Binding this bacteriocin immunity protein from Lactococcus lactis poses a problem of mixed chemistry. Its largely helical site sets greasy side chains, which favor burial, beside amides and positive charges, which need polar partners or water. Every structure and outcome here is computed rather than measured.

Target sequence: MKNKNVDDTIEKLNALLTNSVISDQERTILSLTQSKLESGENYNFEMVKLRNNLLPLVVSSQLSKDVLAFYKDIRAERKVSWGEGSSLLTGLSTLPKK

Starting binder sequence: SSSLSSEKYKEYRDMAIENAEELAEMSGDEKEKEAFKELAEALKTKDLEELKDVAKKFEEQGYDEIAEFLNTFLKAFS

Predicted complex (target, then binder):
Amino acid sequence: MKNKNVDDTIEKLNALLTNSVISDQERTILSLTQSKLESGENYNFEMVKLRNNLLPLVVSSQLSKDVLAFYKDIRAERKVSWGEGSSLLTGLSTLPKK
Amino acid sequence: SSSLSSEKYKEYRDMAIENAEELAEMSGDEKEKEAFKELAEALKTKDLEELKDVAKKFEEQGYDEIAEFLNTFLKAFS
């Protein structure tokens, strides 16, 4: 799953950088993340950095349509994985729910 | 909206604090972990003018990405 997520994200970044109309600031942020992921940096860490670097542009409504959609997707990805680590913490009786 | 209120600032600041705390938790380098903790604390306690000084300190310490984040964040609210 991690390798699939990394490859999928690199493909999405490449599409944004190649096929979309994006600002110079968006290009700088996205290309940095693409470079980090291609060099094997930690995926989850780089994705938090990416969301954080894009945050000021969300605030100022400066994200292009395609980058905003991408931002929403990667934010939703974080939410989906949110609870898994907690339930493993117990290994005891409180494994979720059935 | 193009007009940013103090409620909007607080909302986005809280997101930035959460991001900084997550980065601190994930970091495997103790100096980097301390830098993200300092970023989160600065966002919690300092005003926009003070955050300009914080960005400069991060730049001097070699944390260029953190400094760039702060400068871009401050520009969005200036």
């Amino acid at each position: 799953m991690k390798n699939k997520n990394v490859d999928d994200t690199i493909e999405k970044l490449n599409a944004l950088l190649t096929n979309s109309v994006i600002s110079d600031q968006e290009r700088t942020i996205l290309s940095l993340t693409q470079s980090k992921l291609e060099s094997g940096e930690n995926y989850n860490f780089e994705m938090v950095k990416l969301r954080n670097n894009l945050l000021p542009l969300v605030v100022s409504s400066q994200l292009s349509k395609d980058v905003l959609a991408f931002y929403k997707d990667i934010r939703a990805e974080r939410k989906v994985s949110w609870g898994e680590g907690s339930s493993l913490l117990t290994g005891l009786s409180t494994l979720p729910k059935k | 909206s193009s007009s940013l209120s103090s409620e909007k600032y607080k909302e986005y600041r809280d997101m930035a604090i959460e991001n900084a705390e997550e980065l601190a938790e994930m970091s495997g380098d103790e100096k980097e972990k301390e830098a993200f903790k300092e970023l989160a604390e600065a966002l919690k306690t300092k005003d926009l003018e003070e955050l300009k000084d914080v960005a400069k300190k991060f730049e001097e310490q070699g944390y260029d990405e953190i400094a760039e984040f702060l400068n871009t964040f401050l520009k969005a609210f200036s």

Each variant mutates the template, meaning the best binder so far.

## Variant 1

What follows from E to W at position 18 (helix 1) and F to S at position 69 (helix 4)?

Prediction: Computed binding falls sharply, and no reliable pose emerges. The template's E18 forms a salt bridge with target R78, while F69 rests on target N52 and P56. Losing either the charge or the ring could be responsible.

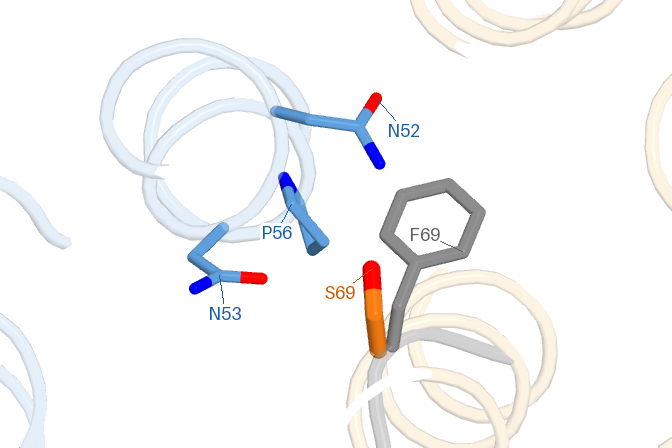
F to S at position 69 (old side chain gray, new orange), overlaid on the template's pose near target N52, N53 and P56 (blue). Throughout, dashed lines are the polar contacts of just the one model drawn; a bond that most other predictions lack is treated as absent in the text.

## Variant 2

How does the binder fare with M to V at position 15 (helix 1) and E to K at position 32 (helix 2)?

Prediction: It scores below the template. V15 still meets target L55, and K32 leans more on target F45 than E32 does. However, the binder shifts, and helix 4 loses packing against target P56 and V59.

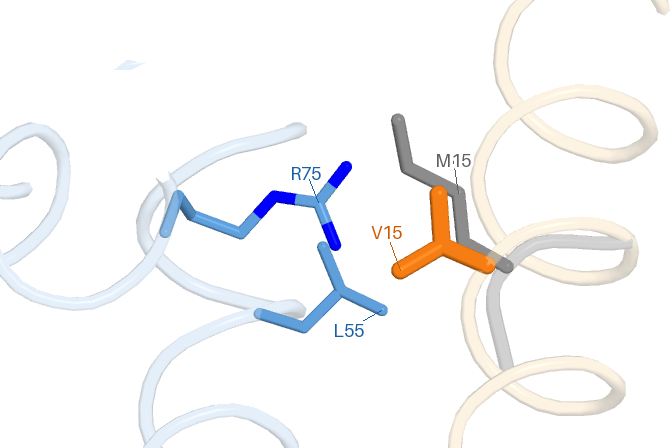
M to V at position 15, with target L55 and R75.

## Variant 3

What about Y to K at position 12 and E to K at position 18, both in helix 1?

Prediction: Predicted binding is much weaker, with no dependable pose. Y12 covers target L55, V58 and V59, a greasy patch that probably suits lysine poorly. K18 also reverses the charge that pairs with target R78.

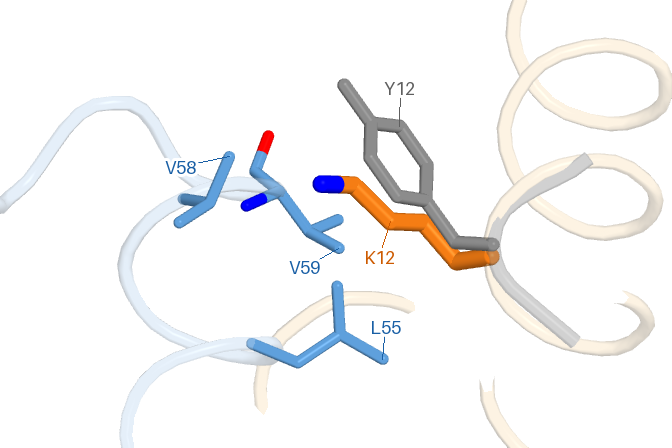
Y to K at position 12, overlaid on the template's pose beside target L55, V58 and V59.

## Variant 4

What happens with M to Y at position 26 (helix 1) and F to Y at position 36 (helix 2)?

Prediction: Computed binding goes up, and both mutations enter the template. Y26 keeps methionine's partners, target N44, F45 and V48, while Y36 stays on target F45. Binder E22 gains packing on target V48, and F73 trades target P56 for L55. A broad ring at 26 may cover its patch better, though neither mutation is tested alone.

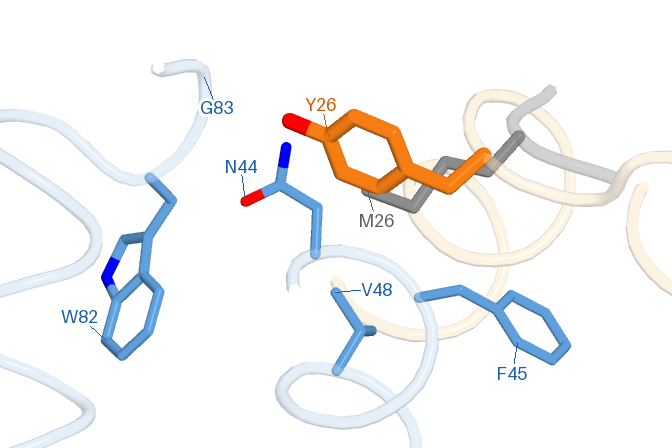
M to Y at position 26, with target N44, F45 and V48.

## Variant 5

What comes of Y to N at position 26 and S to Y at position 27, in the adjoining loop?

Prediction: The variant scores far below the template. N26 retains target F45 but releases N44 and V48. Y27 settles on target F45, which serine only grazes, while binder Y36 loses that contact. A ring at 27 apparently cannot replace one at 26.

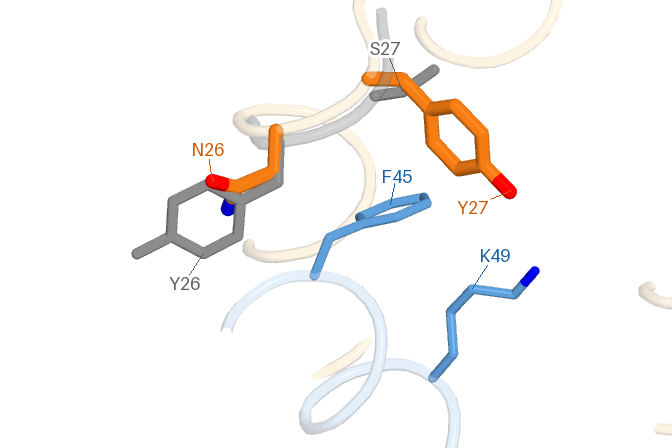
Y to N at position 26 and S to Y at position 27 near target F45 and K49, with the old binder overlaid on the new pose.

## Variant 6

How do A to M at position 16 and N to I at position 19 affect helix 1's binding?

Prediction: Predicted binding is weaker. M16 reaches target L55 more fully than alanine, and I19 touches target V48, R51, N52 and L55. But N19's hydrogen bond to target N52 disappears, and added grease may be a poor exchange among polar neighbors.

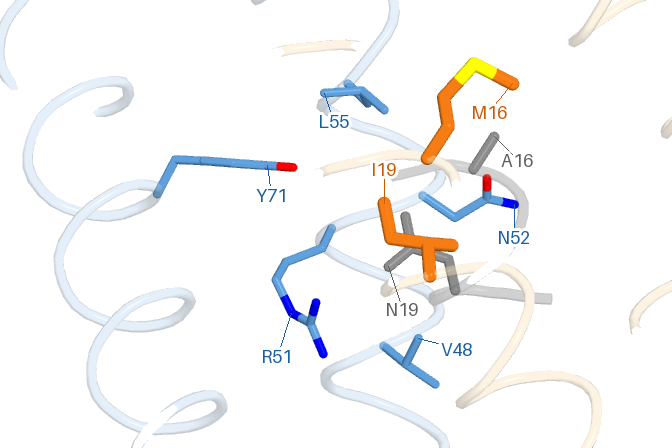
N to I at position 19 and A to M at position 16, with target V48, R51, N52 and L55.

## Variant 7

What results from F to L at position 69 and F to V at position 77, both in helix 4?

Prediction: Computed binding drops steeply. L69 loses target P56 and only brushes N52, V77 loses target V59, and the binder moves. The smaller side chains remain hydrophobic but probably lack the rings' reach.

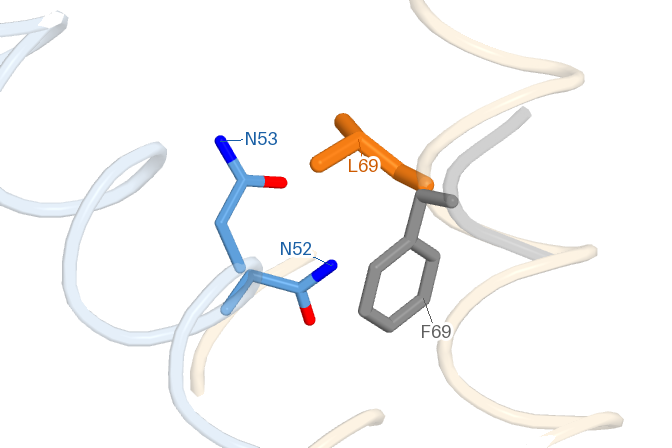
F to L at position 69 near target N52 and N53, with the old binder overlaid on the new pose.

## Variant 8

What is the effect of S to N at position 2, in the opening loop, and A to S at position 16?

Prediction: Predicted binding is essentially unchanged, and the template stays. Position 2 has no lasting target contact either way. S16, like alanine, merely skims target L55, so both mutations seem peripheral.

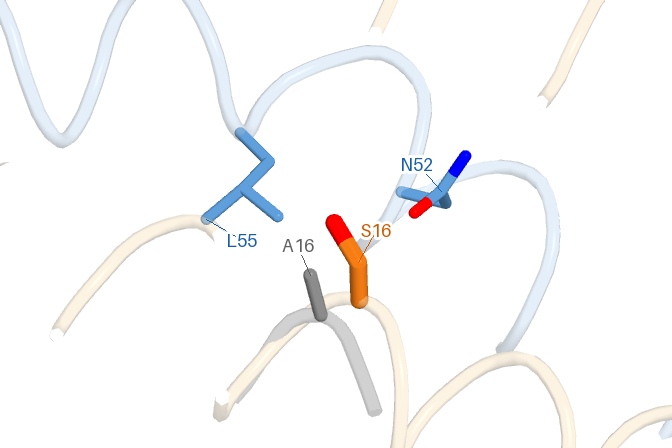
A to S at position 16, with target N52 and L55.

## Variant 9

What about L to F at position 23 (helix 1) and E to F at position 65 (helix 4)?

Prediction: This pair scores far below the template and yields no trustworthy pose. L23 nestles among target F45, V48, K49 and N52, where a ring may fit badly. F65 also cannot form E65's salt bridge with target K49.

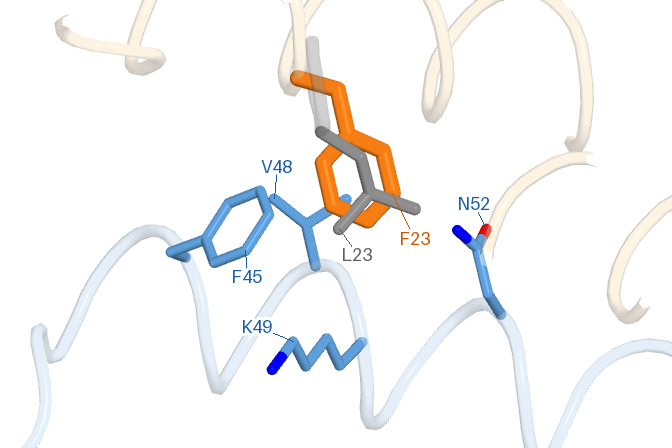
L to F at position 23, with target F45, V48, K49 and N52.

## Variant 10

Where do K to Y at position 8 and N to Y at position 19, both in helix 1, lead?

Prediction: Predicted binding is far weaker. Y8 packs against target V59, which lysine scarcely reaches, but Y19 exchanges the hydrogen bond to target N52 for packing on V48. The binder shifts and M15 leaves target L55, perhaps because of the added bulk.

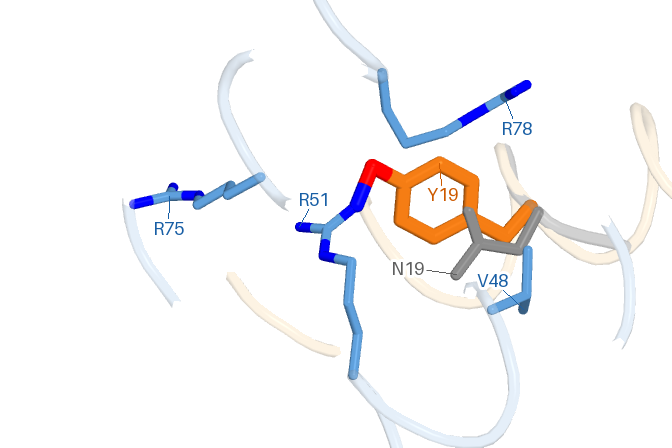
N to Y at position 19 near target V48, R51, R75 and R78, with the old binder overlaid on the new pose.

## Variant 11

How does the binder respond to Y to R at position 12 and E to N at position 22, both in helix 1?

Prediction: Computed binding goes down heavily, leaving no credible pose. Arginine replaces the ring covering target V58 and V59, while asparagine cannot keep E22's salt bridges to target R51 and R78. Both changes make the binder more positive, which probably suits this arginine-rich site poorly.

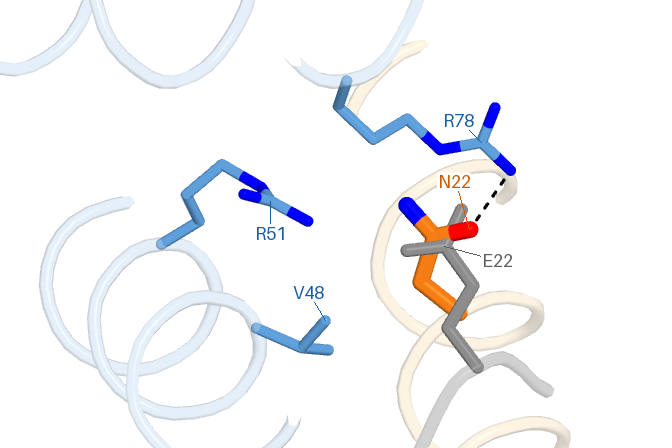
E to N at position 22, with target V48, R51 and R78.

## Variant 12

What follows from E to G at position 18 and L to Y at position 23?

Prediction: The result scores below the template. G18 gives up the salt bridge to target R78, and glycine tends to loosen helices. Y23 keeps target F45 and V48 but loses K49 and N52. Binder N19 also leaves target N52, suggesting that the ring disturbs its neighbors.

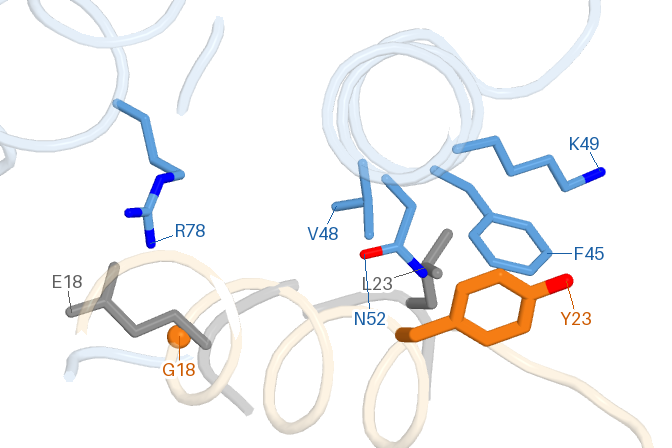
L to Y at position 23 and E to G at position 18, with target F45, V48, K49, N52 and R78.

## Variant 13

What happens with Y to I at position 26 and F to Q at position 69?

Prediction: Predicted binding weakens. I26 holds target N44 and F45 but misses V48. Q69 forms a hydrogen bond to target N52 in place of packing on N52 and P56, and the binder shifts. That bond apparently cannot repay the loss of two rings.

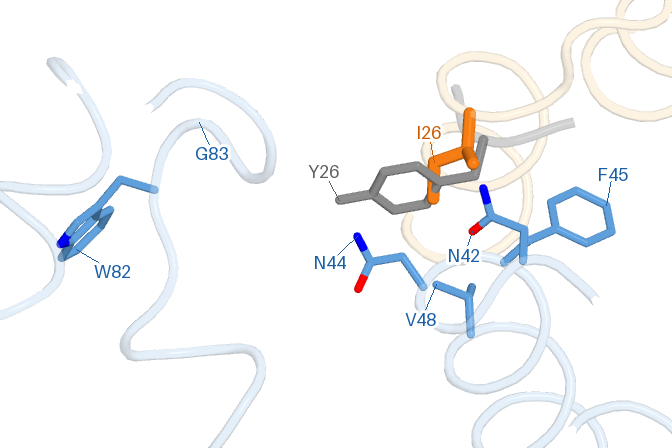
Y to I at position 26, with target N44, F45 and V48.

## Variant 14

What comes of E to D at position 18 and E to K at position 32?

Prediction: Computed binding goes down. D18 keeps its charge but loses target R78, presumably because it is shorter. K32, like glutamate, hardly meets target F45. Binder F69 and F73 also lose packing, which these local changes do not readily explain.

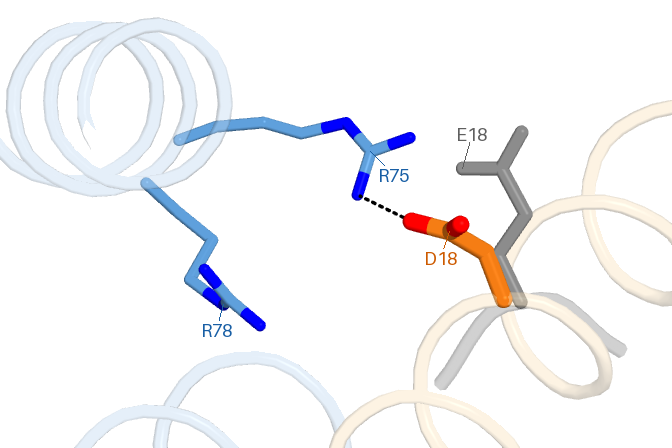
E to D at position 18, with target R75 and R78.

## Variant 15

What about L to N at position 23 and F to R at position 77?

Prediction: Predicted binding is much weaker. N23 swaps leucine's broad packing for a hydrogen bond to target N52, and R77 abandons target V59. The binder moves, breaking E65's salt bridge to target K49. Polar side chains seem ill suited to covering these greasy patches.

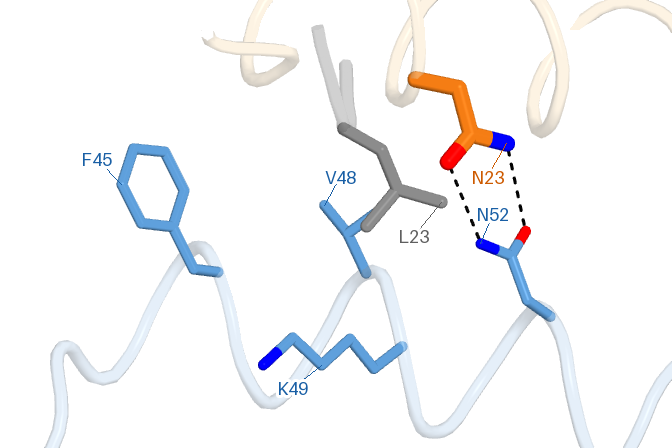
L to N at position 23, with target F45, V48, K49 and N52.

## Variant 16

How does N to Y at position 19 fare alongside E to F at position 32?

Prediction: The combination scores far below the template. Y19 loses the hydrogen bond to target N52 but forms others to Y71 and R75, while F32 finds no steady partner. The binder shifts, and L23 and F69 lose packing. As in variant 10, a ring at 19 may displace the surrounding interface.

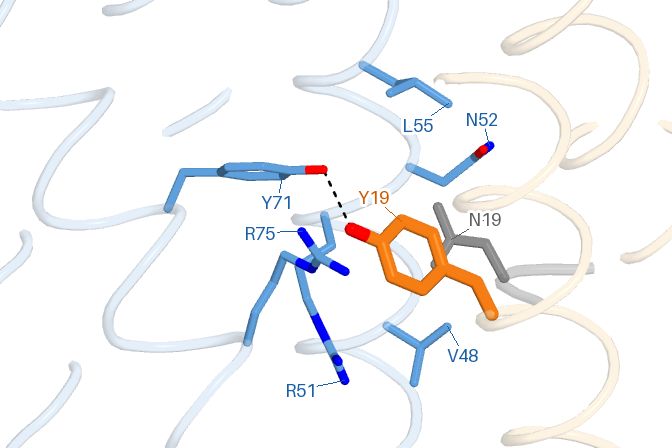
N to Y at position 19, with target R51, N52, Y71 and R75.

## Variant 17

What results from E to Q at position 18 and N to D at position 19?

Prediction: Predicted binding is stronger, and the template takes both mutations. Q18 trades the salt bridge with target R78 for a hydrogen bond to R75. D19 loses the hydrogen bond to target N52 but still packs there, and forms salt bridges with target R51 and R75. The negative charge seems better placed at 19, although the mutations are not separated.

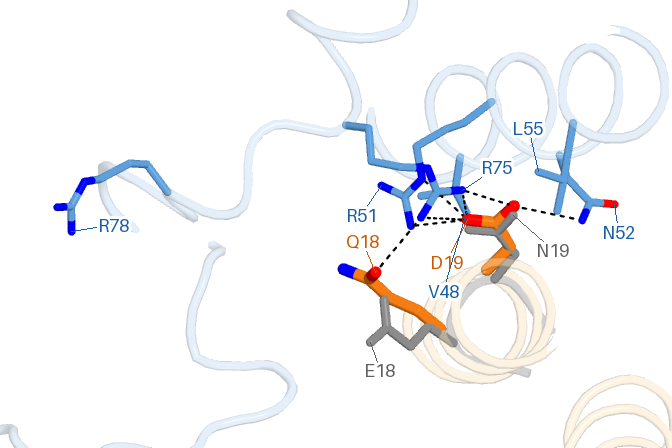
N to D at position 19 and E to Q at position 18, with target R51, N52, R75 and R78.

## Variant 18

What is the effect of E to D at position 22 and F to Y at position 77?

Prediction: Computed binding declines. D22 keeps target V48 and R51 and adds a salt bridge to R78, while Y77 stays on target V59. Binder F73 loses target L55, but the contacts offer no clear explanation.

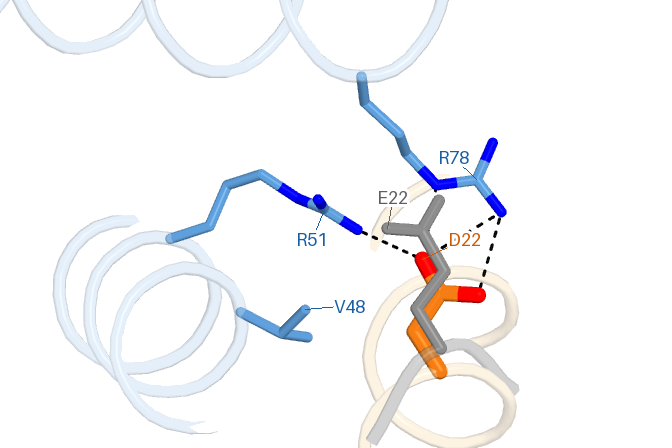
E to D at position 22, with target V48, R51 and R78.

## Variant 19

What happens with Q to L at position 18 and F to L at position 73 (helix 4)?

Prediction: The variant scores about level with the template, which is retained. L18 gives up the hydrogen bond to target R75, and L73 packs on target P56 instead of L55 and V59. Both positions appear to allow some latitude.

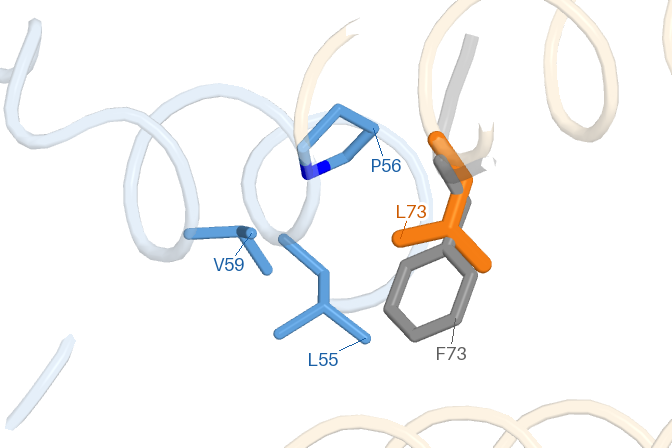
F to L at position 73, with target L55, P56 and V59.

## What the target asks of a binder

The best design is variant 17, with predicted binding far stronger than the start's and a confidently modelled interface. It carries Q18, D19, Y26 and Y36.

Final binder sequence: SSSLSSEKYKEYRDMAIQDAEELAEYSGDEKEKEAYKELAEALKTKDLEELKDVAKKFEEQGYDEIAEFLNTFLKAFS

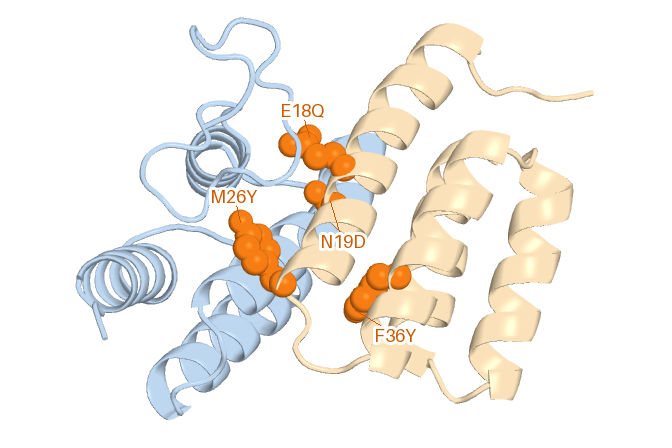
The final complex, with the target pale blue, the binder pale orange and side chains that differ from the start as orange spheres.

Because mutations come in pairs, preferences at single positions are inferences. The predictions favor two hydrophobic anchors. Around target F45 and V48, the binder does best with leucine at 23 and tyrosines at 26 and 36. Along target L55, P56, V58 and V59, it uses Y12, M15, F69, F77 and a hydrophobic residue at 73.

Between these anchors, the predictions favor well-placed acids: D19 against target R51 and R75, E22 against target R51, and E65 against target K49. With D19 present, position 18 can be neutral.

They disfavor positive charge at 12, bulky or greasy residues at 19, rings or asparagine at 23, and loss of the rings at 26, 69 and 77. New contacts seem to help little when they unsettle the packing already in place.